Biochemist: The target is the defective in cullin neddylation protein from Panagrolaimus davidi: MNELTKFMKNSASQIKDPESFKEFYNFSFDYAKPLRTTGLDLLTAIAYWKIIFVKNQRVDKWISFLEKEEKRGVTKDEWKIFLDFLNTVKEDFSNYDPEDAWPVRIDDFVDFCKESC

The starting design is a 92-residue minibinder: MEDLIEEAIKAVEKLYDEVPEEFRDEVLELKEFLEKFKEDGDLEYLAEILFIFHKLVKKNGEFVRRVISKSNPKHVIYFKRLLDSIIQVKKN

Folding the sequences together gives this model.
């Protein structure tokens, strides 16, 4: 269990189990997405990330990156992969491998973080 | 924004009367967190509200849709509008 999941357990929106949190996280995209669309507009995606990950500095940095770089919406695959990224890649990026099949948007975020640090 | 919160609370009160007794605790929790959010605006209440709605839909999403609306359930519309409005205000 990663530190993000443990932190969420200590807040008001506690979900102890990583699989249950993943189900909730994926539900949130489907709930937010309008009917007859394939993705979620960027402002709405940011809104849901803010409420799902309250008081999360790493997600705040992600949001800052998106606000500076993109107006493009978010696909379901990108939404799902972002949680995988949070769960598997350390904050110092010591285990980040650019040769893994991360979306370009994630690779760009990592570059953004390294340049800002 | 308070108008949207009040409409969401009214929709949840109507839902309480329409759901089987086994779902009423979750519906009461939803109302309580909406009222707390109205009072102090803490985003943690919105996360709790979203999680409660997830549990309700997971238990019987077809039943919830049938009771409220087939095409666009009013509580879903009000909740989405509430969240969008709150996020846009906080960005200003």

Where do they meet?

Structural biologist: On a largely helical, hydrophobic surface. From the binder's third helix, L46, L50, F51, F53 and H54 cover a patch formed by target I15, F24, F27, Y31, Y48 and I51, with the acidic target E23 alongside. The binder's fifth helix adds K80, I87 and K91, which meet target Y31, A47 and L43, respectively. All structures and outcomes here are computational estimates rather than measurements.

Biochemist: What's the binding verdict on the first trial, H54Y?

Structural biologist: Indifferent: no real change is predicted. Histidine lies against target E23, F24 and F27. Tyrosine keeps those neighbors and adds a hydrogen bond to E23, while the binder shifts position. That brings no net advantage, so the starting design remains the parent, the design on which the next mutation is made.

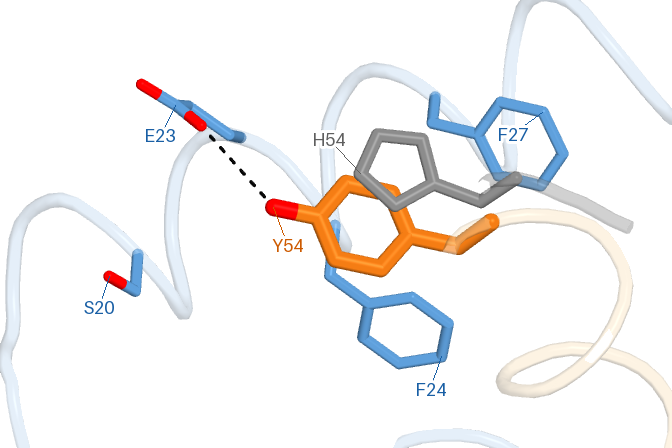
H54Y near target E23, F24 and F27, with the old side chain gray, the new one orange and target residues blue. In every panel, a dashed line is a polar contact in that particular model; the text goes by what most predictions agree on, which may be fewer bonds.

Biochemist: What happens to binding when the binder carries K80I?

Structural biologist: It is predicted to deteriorate. The lysine rests against target Y31 and hydrogen-bonds to its backbone. An isoleucine side chain cannot donate that bond, which may explain the loss, but the variant cannot be placed reliably on the target, so its contacts are unknown. K80 stays.

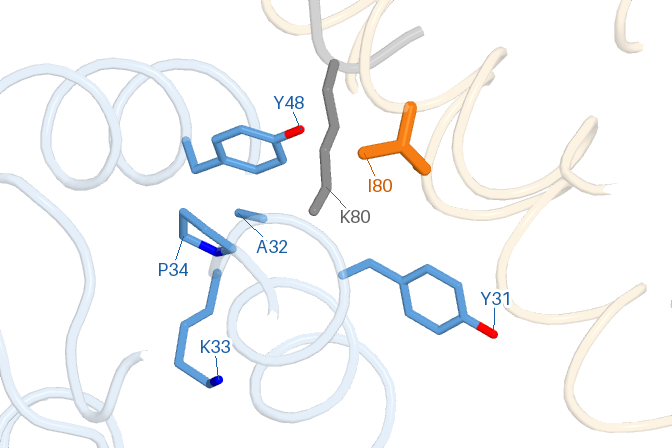
K80I beside target Y31, A32, K33 and P34.

Biochemist: Is A47Q a gain-of-affinity mutation?

Structural biologist: Yes, predicted affinity improves. The alanine, on helix 3, only grazes target F24 and I51. Glutamine reaches further, lying along target I51 and V54 and hydrogen-bonding to the backbone of target I52. Binder E48 also gains a hydrogen bond to target S11. A longer side chain with a polar tip seems to suit this spot, and A47Q enters the parent.

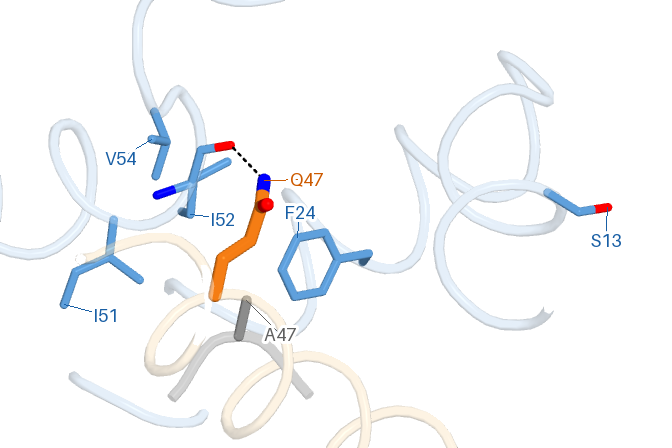
A47Q among target F24, I51, I52 and V54.

Biochemist: Could you say whether L50D is favorable for binding?

Structural biologist: It is strongly unfavorable in the prediction. The leucine sits among the rings of target F24, Y31 and Y48. With aspartate, no dependable bound arrangement emerges. The likely cause is the loss of hydrophobic contact, together with the cost of stripping water from a carboxylate. The parent keeps L50.

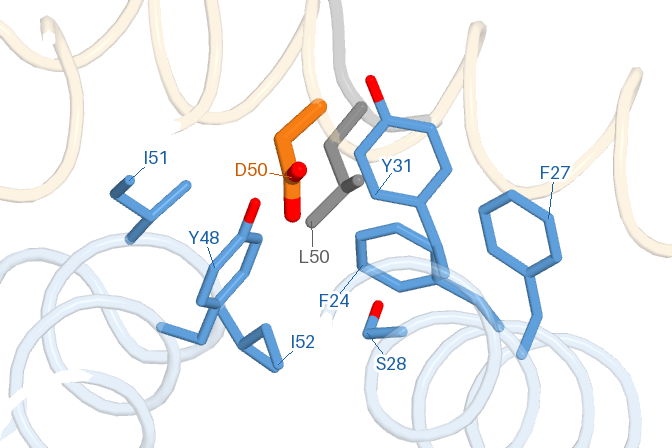
L50D, laid onto the parent's pose, near target F24, Y31 and Y48.

Biochemist: What's the verdict on L46I?

Structural biologist: Unfavorable: weaker predicted binding. Both isomers touch target I51, and binder Q47 even gains contact with target I15, so the contacts don't explain the drop. Isoleucine branches closer to the backbone and may fit helix 3 less comfortably. Leucine stays.

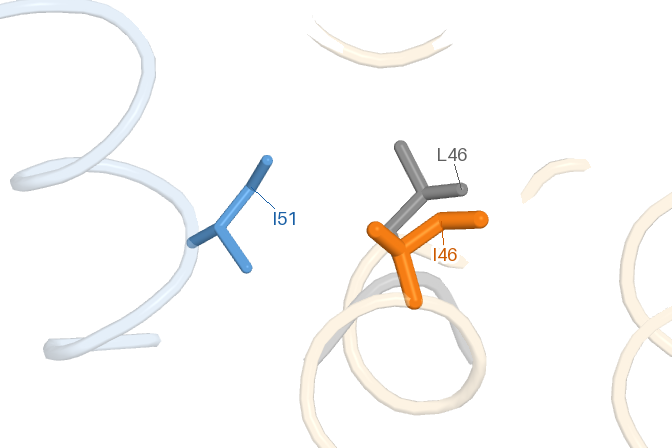
L46I next to target I51.

Biochemist: What happens when the binder carries both E32L and L46R?

Structural biologist: Binding is expected to stay level. On helix 2, E32 only brushes the target's N-terminal stretch, whereas leucine settles against target E3 and F7. Arginine preserves the contact with target I51, presumably through its aliphatic stem. Elsewhere, binder H54 gains a hydrogen bond to target Y31, while binder L50 loses Y31 and picks up target I51. The two mutations' effects can't be separated, and neither is kept.

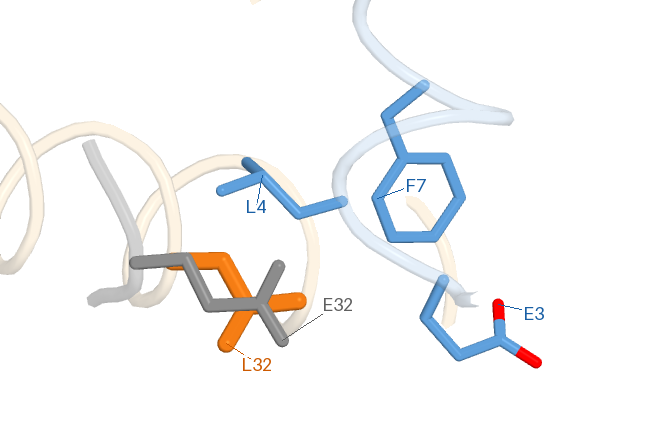
E32L beside target E3, L4 and F7.

Biochemist: Does H54F with K55H gain affinity?

Structural biologist: No, computed affinity is about unchanged. Phenylalanine meets target E23, F24 and F27, as histidine does. Binder K55 has no stable partner, and its replacement reaches target F7 and M8. Despite that added contact, the pair offers no advantage and the parent stands.

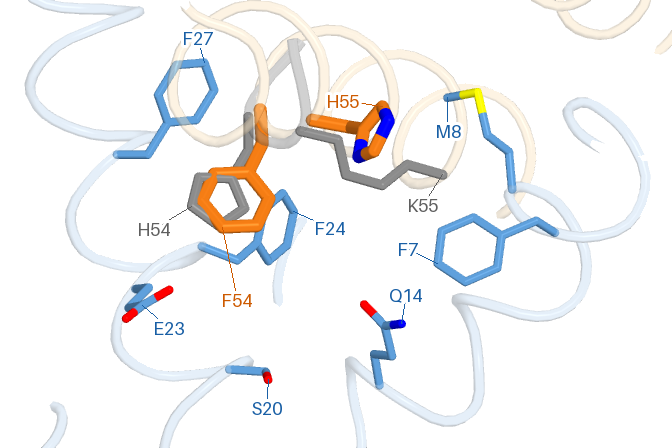
H54F and K55H with target F7, M8, E23, F24 and F27.

Biochemist: Is E32D a favorable change?

Structural biologist: It is predicted to be neutral. Glutamate only skims target E3, L4 and F7, and the shorter aspartate makes no lasting contact. There seems to be little to lose here. E32 remains.

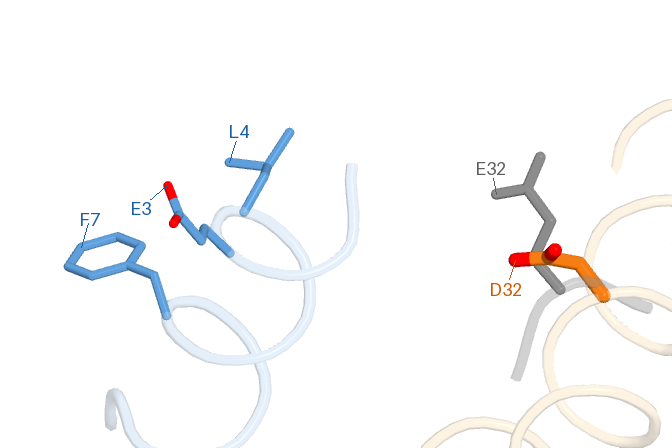
E32D near target E3, L4 and F7.

Biochemist: What's the verdict on H54Y now that the parent carries Q47?

Structural biologist: Unfavorable: modelled binding is weaker. Tyrosine again keeps histidine's neighbors and hydrogen-bonds to target E23, but binder D84 loses its hydrogen bond to target Y48. That loss may contribute. A mutation that is neutral in one parent can evidently cost something in another, and it is dropped.

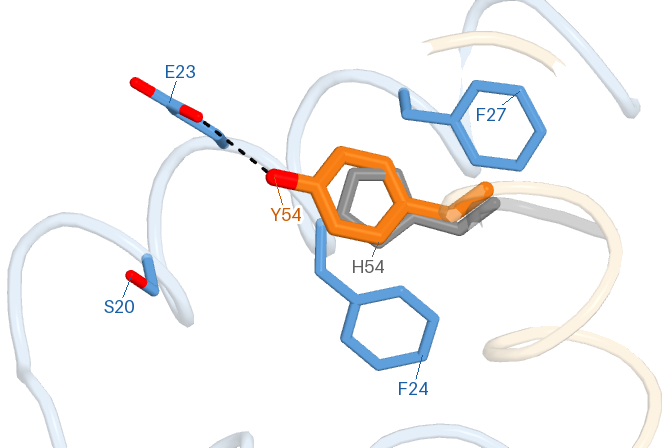
H54Y near target S20, E23, F24 and F27.

Biochemist: What happens to binding with Q47V and D84W together?

Structural biologist: It is predicted to weaken. Valine touches target F24 and I51 but cannot make glutamine's hydrogen bond to the target backbone. On helix 5, tryptophan gives up aspartate's bond to target Y48 and finds no steady partner. Either lost bond could matter, as could binder L83 and I87 slipping off target Y31 and Y48, respectively. Neither mutation is carried forward.

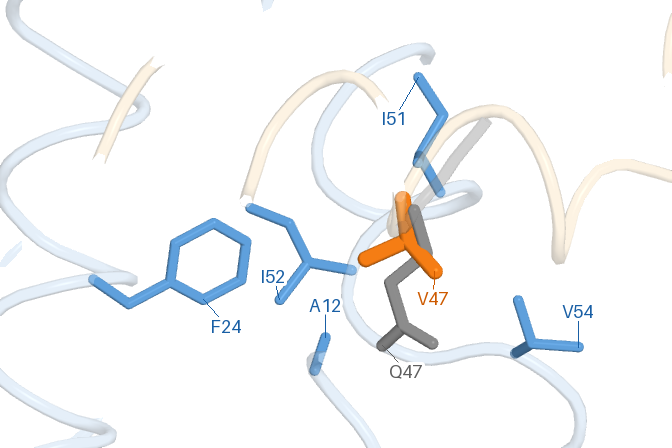
Q47V among target F24, I51, I52 and V54.

Biochemist: Is K90V a gain-of-affinity mutation?

Structural biologist: Yes, computed affinity rises. This helix 5 lysine has no consistent contact, whereas valine nestles against target A47, K50 and I51. A compact hydrophobic group plausibly suits that patch better than a positive charge beside a target lysine. Binder H54 and K91 also gain hydrogen bonds to target Y31 and T44, respectively. Binder D84 loses its bond to target Y48, so that bond appears dispensable here. V90 joins the parent.

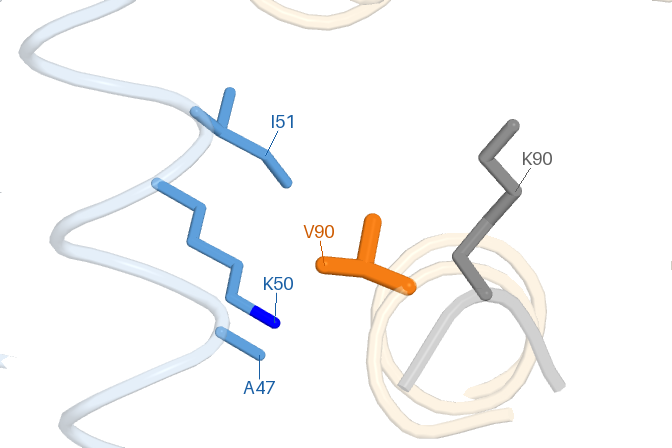
K90V beside target A47, K50 and I51.

Biochemist: Could you say whether H54K is favorable?

Structural biologist: No, predicted binding is far weaker. Lysine stays against target E23, F24 and F27 and forms a salt bridge with E23, but histidine's hydrogen bond to target Y31 disappears. Binder F33 also leaves target L4 and F7, and binder I87 leaves target A47. The salt bridge apparently fails to repay those losses, and the parent is unchanged.

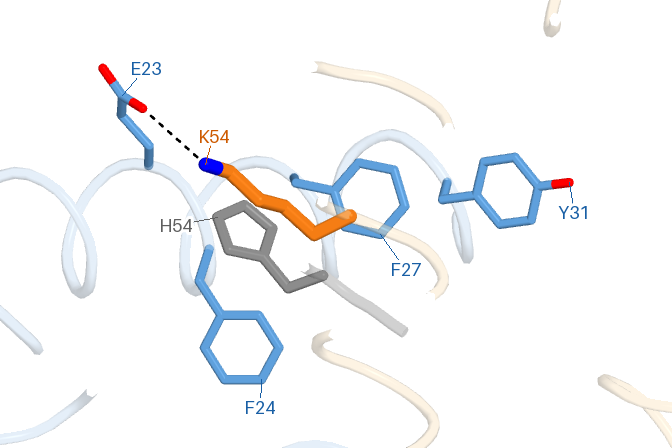
H54K among target E23, F24, F27 and Y31.

Biochemist: What's the verdict on E48F combined with H54K?

Structural biologist: Favorable: stronger predicted binding. On helix 3, E48 touches target M8, whereas phenylalanine lies against the nonpolar target A12 and I15. K54 makes the same contacts as in the previous trial. The binder shifts, its Q47 reaching target I15 and F24 and its E29 hydrogen-bonding to target S11, while contacts with target L4 and F7 are lost.

Since H54K alone does so poorly, E48F makes the difference in that background, perhaps by supporting the new seating. E48F is not tried alone, so whether K54 helps is unknown. Both enter the parent.

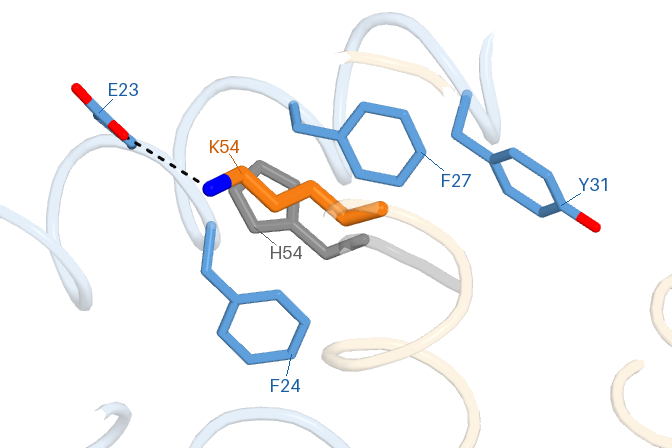
H54K in the double mutant, with target E23, F24, F27 and Y31.

Biochemist: What happens when the binder carries K91I?

Structural biologist: Binding is expected to deteriorate. The lysine runs along target L43, T44 and A47, with a salt bridge to target D41 and a hydrogen bond to T44. Isoleucine retains only the contact with target A47. Both reach and a charged tip appear useful here, so K91 stays.

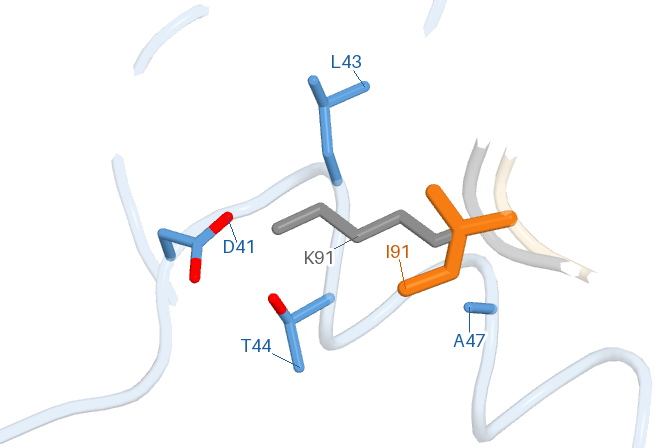
K91I near target D41, L43, T44 and A47.

Biochemist: Does L46A gain affinity?

Structural biologist: No, it reduces predicted affinity. Alanine scarcely reaches target I51, which leucine covers. Binder L50, K80 and D84 also lose their hold on target Y31, and new contacts with target F27 and A47 apparently don't compensate. The position seems to need a longer side chain, and L46 is retained.

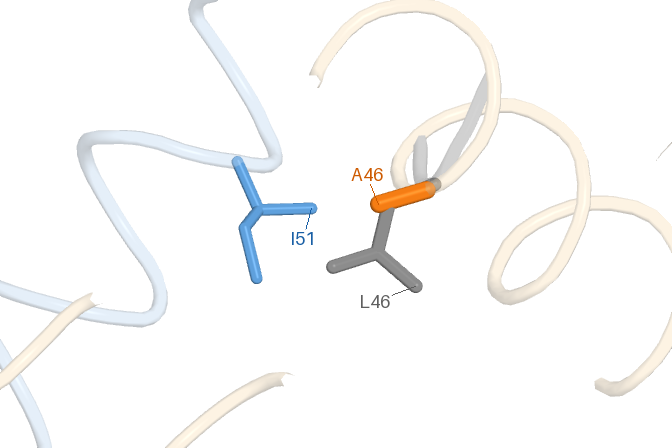
L46A next to target I51.

Biochemist: Is Y45F favorable for binding?

Structural biologist: Neither favorable nor harmful, by prediction. Although this position is on helix 3, neither ring engages the target steadily, which is probably why removing the hydroxyl matters little. Binder I52 loses contact with target S11 at no evident cost. The parent keeps tyrosine.

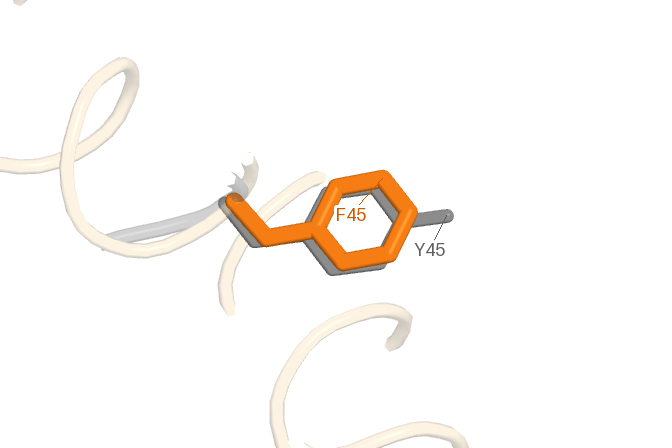
Y45F, with no target residue close enough to be drawn.

Biochemist: What's the binding verdict on L28N?

Structural biologist: Unfavorable: computed binding is weaker. This helix 2 leucine has no regular target partner, and asparagine only grazes target F7. Binder E44 gains a salt bridge with target K55 and binder I52 loses target S11, which hardly explains the result. Asparagine is polar and a poor helix former, so it may unsettle the binder's own fold. L28 stays.

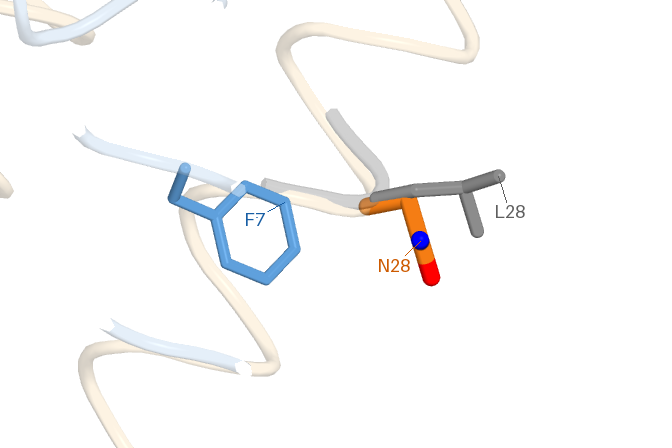
L28N near target F7.

Biochemist: Which design is best overall?

Structural biologist: The one carrying A47Q, E48F, H54K and K90V. It has a confidently modelled interface and is predicted to bind far better than the start. Its sequence is: MEDLIEEAIKAVEKLYDEVPEEFRDEVLELKEFLEKFKEDGDLEYLQFILFIFKKLVKKNGEFVRRVISKSNPKHVIYFKRLLDSIIQVVKN

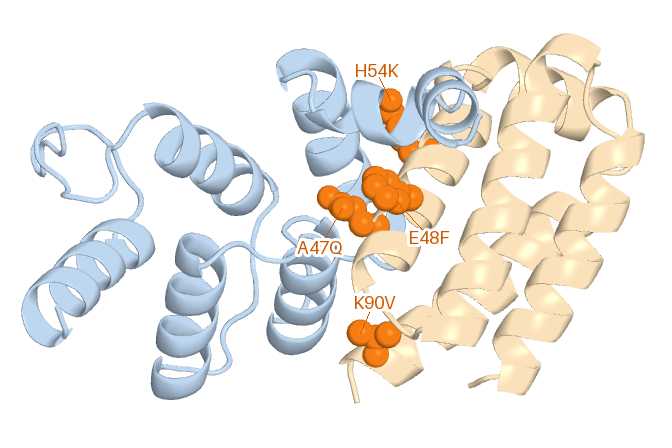
The final complex, with the target pale blue, the binder pale orange and the side chains from A47Q, E48F, H54K and K90V as orange spheres.

Biochemist: So what does this target want from a binder?

Structural biologist: The predictions favor a hydrophobic face on helix 3, with leucine at 46 against target I51, leucine at 50 among target F24, Y31 and Y48, and the unmutated F51 and F53 alongside. They favor glutamine at 47, which combines side-chain contact with a bond to the target backbone, and phenylalanine at 48, over target A12 and I15, paired with lysine at 54 beside target E23.

On helix 5, they favor lysine at 80 against target Y31 and at 91 reaching target D41. Valine is preferred to lysine at 90, although it is not among the final model's steady contacts.

They argue most strongly against aspartate at binder position 50 and against K54 without F48. They also disfavor shortening or beta-branching L46, replacing K80 or K91 with isoleucine, and putting asparagine in place of L28, even though that leucine lies outside the interface.